Side-chain substitutions in a minibinder against a bacterial Hpt domain-containing protein

The target was a bacterial Hpt domain-containing protein with the sequence: MNDKIKPVFDRKHAMGITDGDTKFLKELMEMFNDDYPEKLDDISKAIKEKNFNALDKTAHSLKGSSGNLGLTGVYELSWKLEKLGKAKDIEDTNKTLDELKEELERFSKFISKPGWEEE

The starting minibinder had the sequence: MTRLERAQHVRAKTKYAIKKTKVSIVQLKQAVKESGTDEDKQALADAQFKYVVLLQILPEYNDKVAREKAKQ

All structures and effects described here were computed, and none was confirmed by experiment.

1. When Q56Y was modeled on the starting binder, the initial template, the complex was greatly destabilized. Gln56, on binder helix 2, only grazed target Asn68, and the tyrosine did the same. These contacts did not explain the loss.

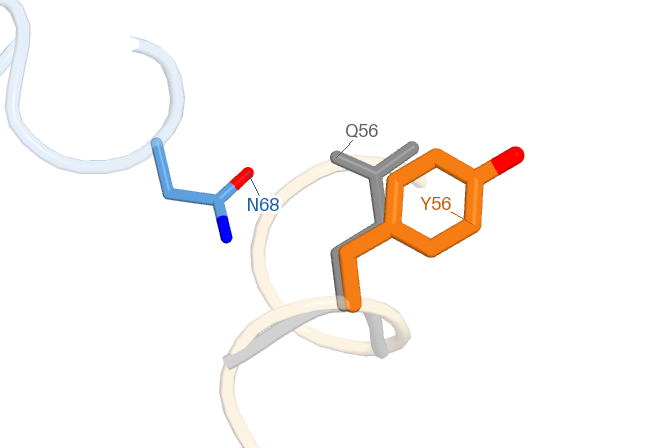
The Q56Y mutation beside target Asn68, with the old side chain in gray, the new one in orange and the target residue in blue. The close-ups each come from a single predicted structure, whose polar contacts are dashed; some don't hold up in repeat predictions, and the text doesn't count them.

2. Given K64D, the binder was expected to bind less well than the template. Lys64, on binder helix 2, had rested against target Met31 and Asp35 and formed a salt bridge with the latter. Aspartate gave up these contacts and set a negative charge beside Asp35, making repulsion a plausible cause. Elsewhere, binder Glu60 shifted its hydrogen bond from target Ser65 to Ser61.

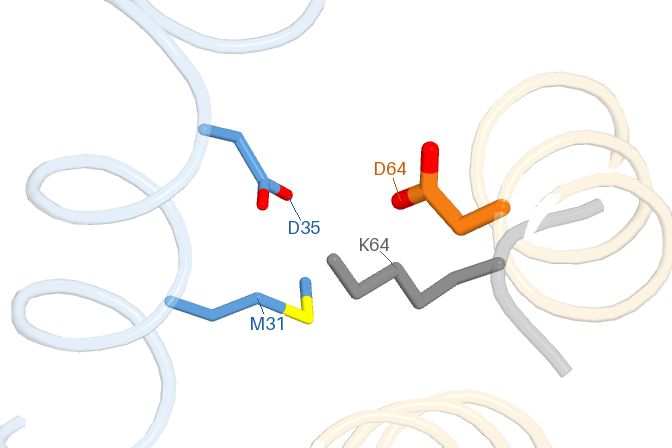
The K64D mutation with target Met31 and Asp35.

3. The design with R6I was predicted to fall far short of the template. Arg6, on binder helix 1, had lain against target Met31 and paired with Asp34. The shorter, branched isoleucine scarcely reached Met31 and could form no ion pair. New salt bridges from binder Arg3 and Arg67 to target Asp34 and Glu38, respectively, apparently did not compensate.

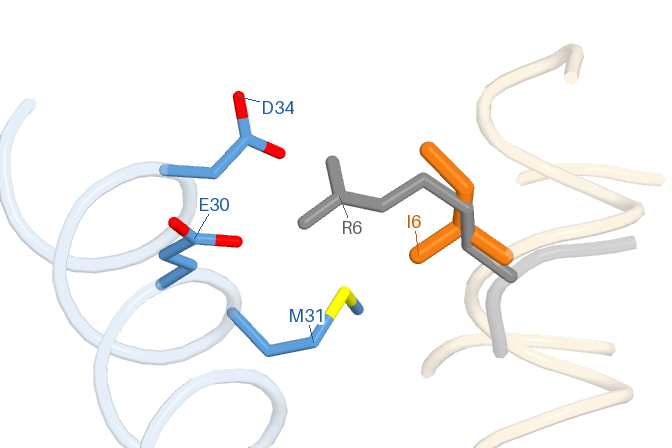
The R6I mutation with target Glu30, Met31 and Asp34.

4. For V53N, the computed verdict was a severely impaired binder. Val53, on binder helix 2, had nestled against target Ile17 and Asn68, whereas asparagine kept only the Ile17 contact. Holding a polar amide against a hydrocarbon side chain probably cost hydration without supplying a hydrogen bond in return.

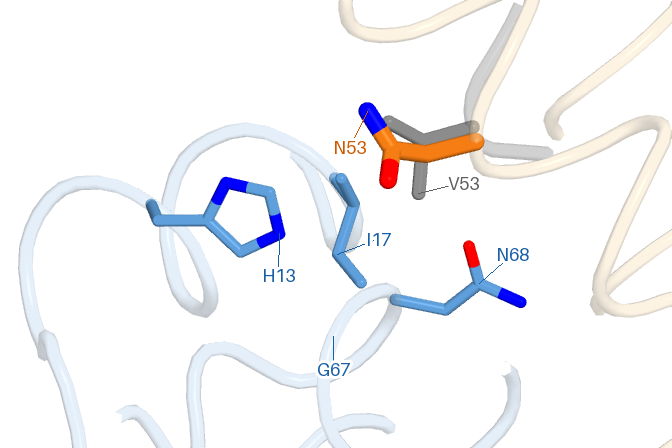
The V53N mutation among target His13, Ile17, Gly67 and Asn68.

5. Modeling E60R destabilized the complex relative to the template. Glu60, on binder helix 2, had formed hydrogen bonds with target Ser65 and Asn68. Arginine lay against target Gly64 and Ser65 but made neither bond, and it brought a positive charge near target Lys39. Both changes may have contributed.

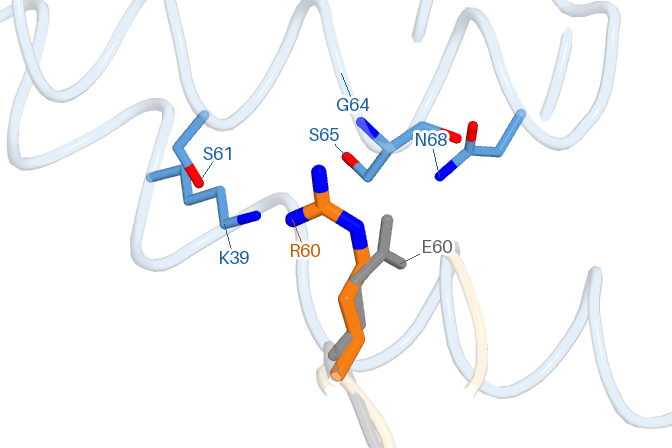
The E60R mutation with target Lys39, Gly64, Ser65 and Asn68.

6. With L54A, the binder was predicted to bind far worse than the template. Leu54, on binder helix 2, had made only marginal contact with target Ile17. The alanine design could not be placed reliably on the target, so its contacts offered no explanation, although the larger side chain may have supported the binder's own helical packing.

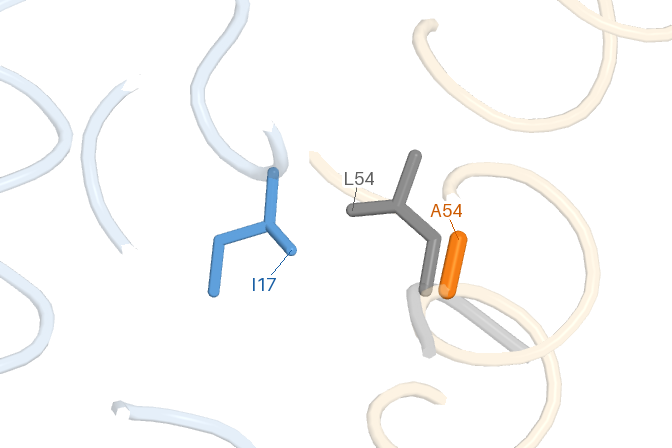
The L54A mutation beside target Ile17.

7. The V53Q design underperformed the template by a wide margin in the prediction. Where valine had fitted closely against target Ile17 and Asn68, glutamine merely brushed them and Gly67, and binder Glu60 lost its hydrogen bond to Asn68. Together with V53N, this suggested that the site was poorly suited to polar amides of either length.

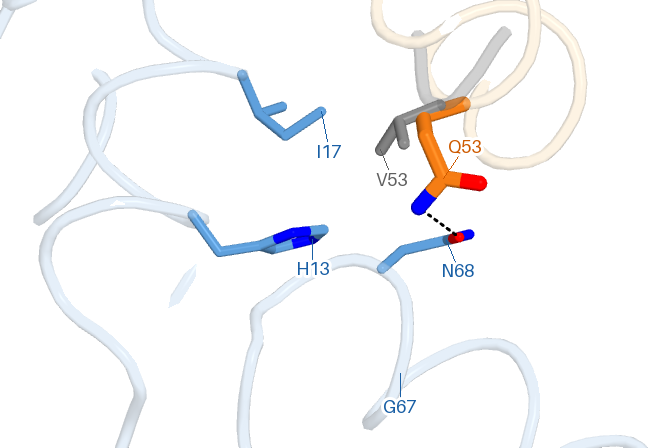
The V53Q mutation among target His13, Ile17, Gly67 and Asn68.

8. The prediction for E60N was an impaired binder. Asparagine, shorter than glutamate and uncharged, only skimmed target Ser65 and Asn68 and formed neither original hydrogen bond. Polarity alone therefore seemed insufficient at binder position 60, where the reach of the carboxylate and its strength as an acceptor probably mattered.

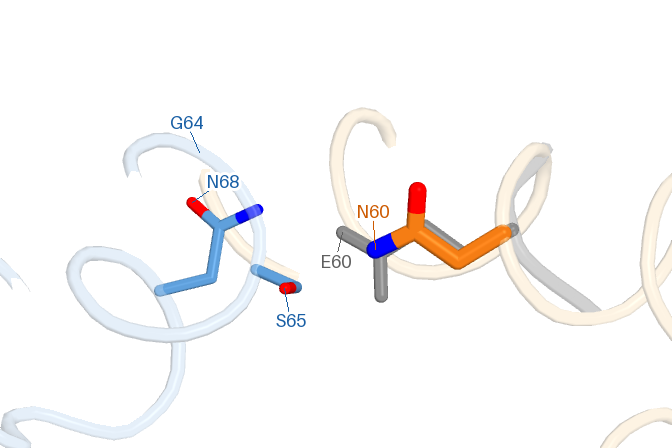
The E60N mutation with target Gly64, Ser65 and Asn68.

9. When V10S was modeled, the complex was strongly destabilized. Val10, on binder helix 1, had lightly touched target Phe24, Glu27, Leu28 and Met31. Serine exchanged these contacts for a hydrogen bond to Glu27. Covering this largely hydrophobic patch, even loosely, was apparently worth more than the added polar interaction.

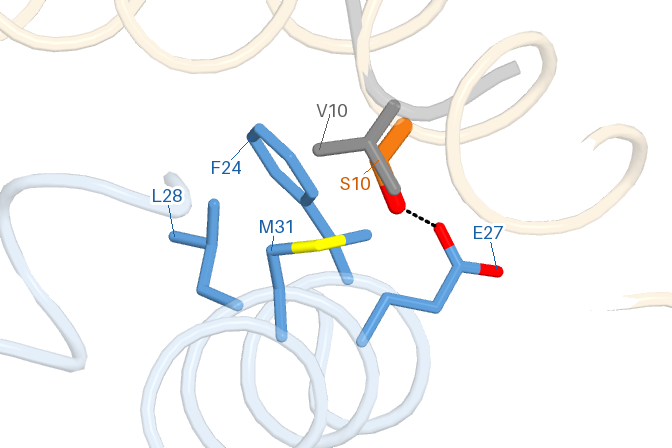
The V10S mutation facing target Phe24, Glu27, Leu28 and Met31.

10. Given K22E, the binder was expected to bind better than the template. Neither lysine nor glutamate at this position on binder helix 1 made a persistent contact with the target, so direct interactions did not account for the gain. The charge reversal might have acted within the binder itself. This design became the template.

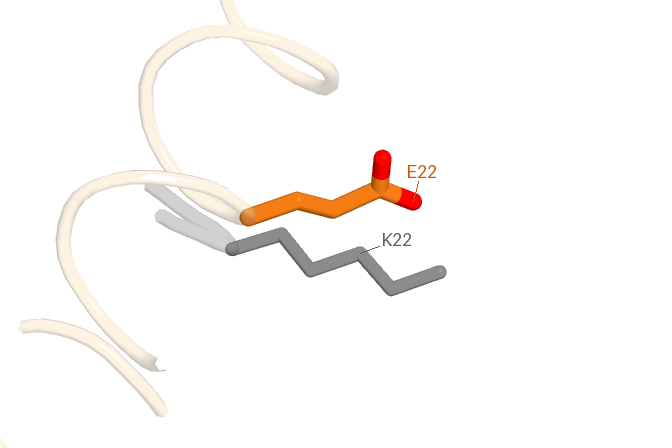
The K22E mutation, with no target residue near enough to be drawn.

11. The design adding E60P was predicted to trail the new template by a large margin. Glutamate's hydrogen bonds to target Ser65 and Asn68 disappeared, and proline kept no consistent contact. Because proline lacks a backbone amide hydrogen, it may also have distorted binder helix 2, which would fit a larger penalty than those of arginine and asparagine.

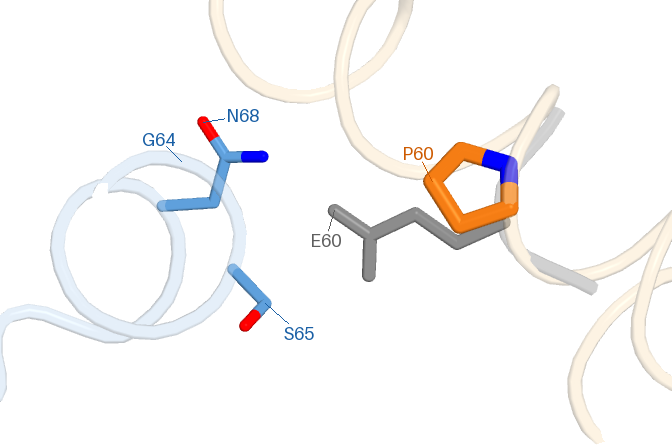
The E60P mutation with target Gly64, Ser65 and Asn68.

12. For E60R, now combined with K22E, the computed verdict was again an impaired binder. Arginine leaned on target Ser65 without glutamate's hydrogen bonds and approached the like charge of target Lys39, while binder Lys64 lost its packing against target Asp35. The agreement between templates suggested a local preference for glutamate.

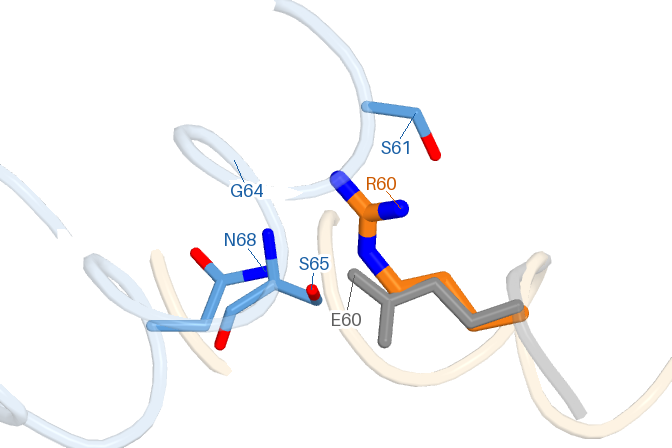
The E60R mutation with target Ser61, Gly64, Ser65 and Asn68.

13. Modeling K50R stabilized the complex. Lys50, on binder helix 2, had contacted target Ile17 and formed a salt bridge with Asp19 in the adjoining loop. Arginine preserved both interactions, packed against Asp19 and donated a hydrogen bond to the backbone of target Gly16. Its broad guanidinium group can engage several acceptors at once, which probably helped. Binder Ala17 and Leu54 also settled against target Phe24, although binder Lys20 lost its salt bridge to Asp19. K50R joined K22E in the template.

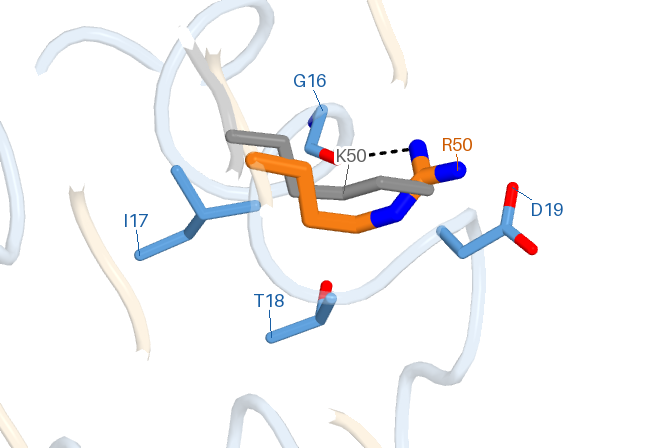
The K50R mutation with target Gly16, Ile17, Thr18 and Asp19.

14. With L54V, the binder was expected to bind much as the template did, and the mutation was not retained. Leucine had rested on target Phe24, whereas valine only grazed Ile17. Binder Val10 and Ala17 also lost their packing against target Met31 and Phe24, respectively. Set beside L54A on the earlier template, this suggested that position 54 needed some hydrophobic bulk more than a particular target contact.

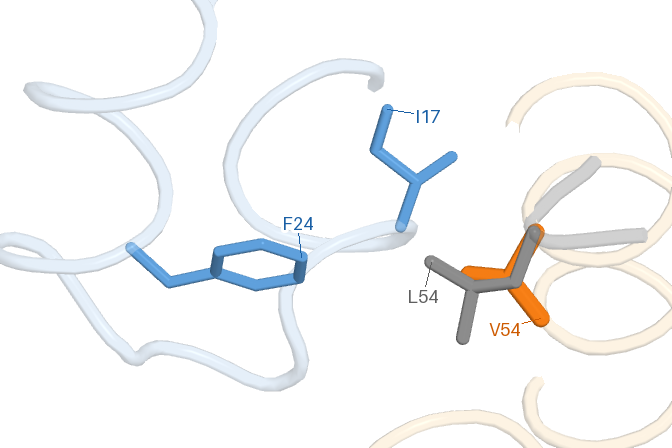
The L54V mutation with target Ile17 and Phe24.

15. The R6K design was predicted to match the template, which kept Arg6. Lysine lost the salt bridge to target Asp34 but still lay along Met31. Since isoleucine had surrendered both and fared far worse, a long side chain able to cover Met31 seemed more important than that ion pair, though positive charge might still have helped.

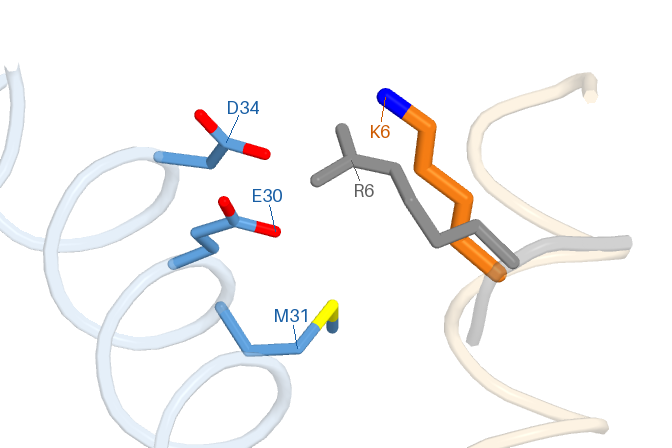
The R6K mutation with target Glu30, Met31 and Asp34.

16. The prediction for K64L was an improved binder. Leucine made only glancing contact with target Met31 and Asp35, giving up lysine's packing and salt bridge. However, binder Arg3 now paired with Asp35 and hydrogen-bonded to the backbone of target Asp34, while binder Val10 packed against target Glu27. The benefit may thus have been indirect, and the earlier K64D penalty probably owed more to the added negative charge than to the missing lysine. K64L was carried into the template.

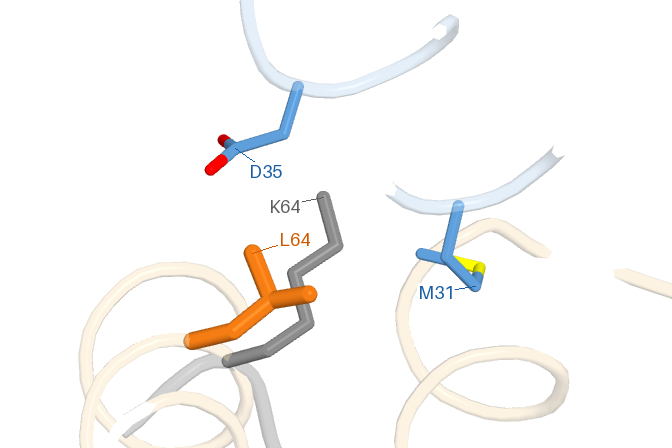
The K64L mutation with target Met31 and Asp35.

17. When K13L was modeled, the stability of the complex was essentially unaffected, and the template stood. Like lysine, leucine at this site on binder helix 1 lay against target Phe24 and Glu27, but Glu27 lost both the salt bridge and its hydrogen bond with binder His9. A new salt bridge from binder Arg6 to target Glu30, and packing of binder Leu64 against target Met31, may have offset these losses.

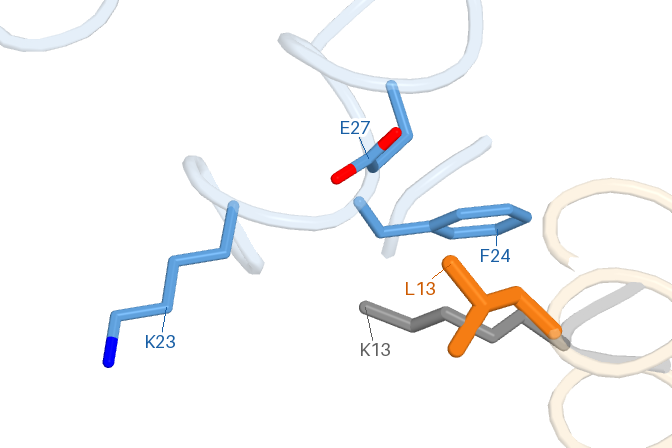
The K13L mutation with target Lys23, Phe24 and Glu27.

18. Given V53I, the binder was expected to bind about as well as the template, so valine was kept. Isoleucine reproduced valine's packing against target Ile17 and Asn68. Its tolerance, in contrast to both amides, pointed to a preference for a branched hydrophobic residue, with no evident reward for the extra carbon.

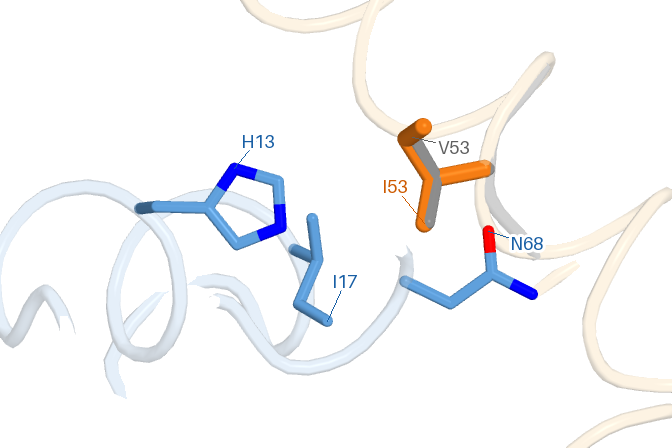
The V53I mutation with target His13, Ile17 and Asn68.

The best design overall carried K22E, K50R and K64L and was predicted to bind far better than the starting binder, through a confidently modeled interface. Its sequence was: MTRLERAQHVRAKTKYAIKKTEVSIVQLKQAVKESGTDEDKQALADAQFRYVVLLQILPEYNDLVAREKAKQ

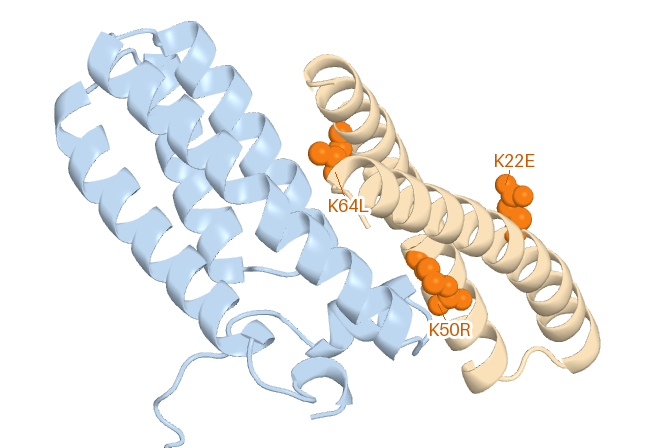
The whole final complex, with the target in pale blue, the binder in pale orange and the side chains that differ from the start as orange spheres.

Taken together, the predictions favored a binder that covered the target's hydrophobic residues with nonpolar surface. This meant valine at binder position 10 over target Leu28 and Met31, valine or isoleucine at 53 against target Ile17 and Asn68, and leucine or valine at 54. A long arginine or lysine suited position 6, along target Met31, and either lysine or leucine served at 13, against target Phe24. Binder Phe49, Ile57 and Tyr61 also packed at the interface but were not varied.

Among polar contacts, the predictions favored binder Arg50, which engaged target Asp19 and the Gly16 backbone, and binder Glu60, which hydrogen-bonded to target Ser65 and Asn68. Binder Gln56 also bonded to Asn68 in the final complex. Leucine was preferred at 64, with binder Arg3, Arg67 and Lys71 meeting the acidic patch of target Asp35 and Glu38, and glutamate was preferred at 22 for reasons the contacts did not reveal. The binder residues to avoid, by these predictions, were serine at 10, amides at 53, alanine at 54, isoleucine at 6, tyrosine at 56, aspartate at 64, and arginine, asparagine or especially proline at 60.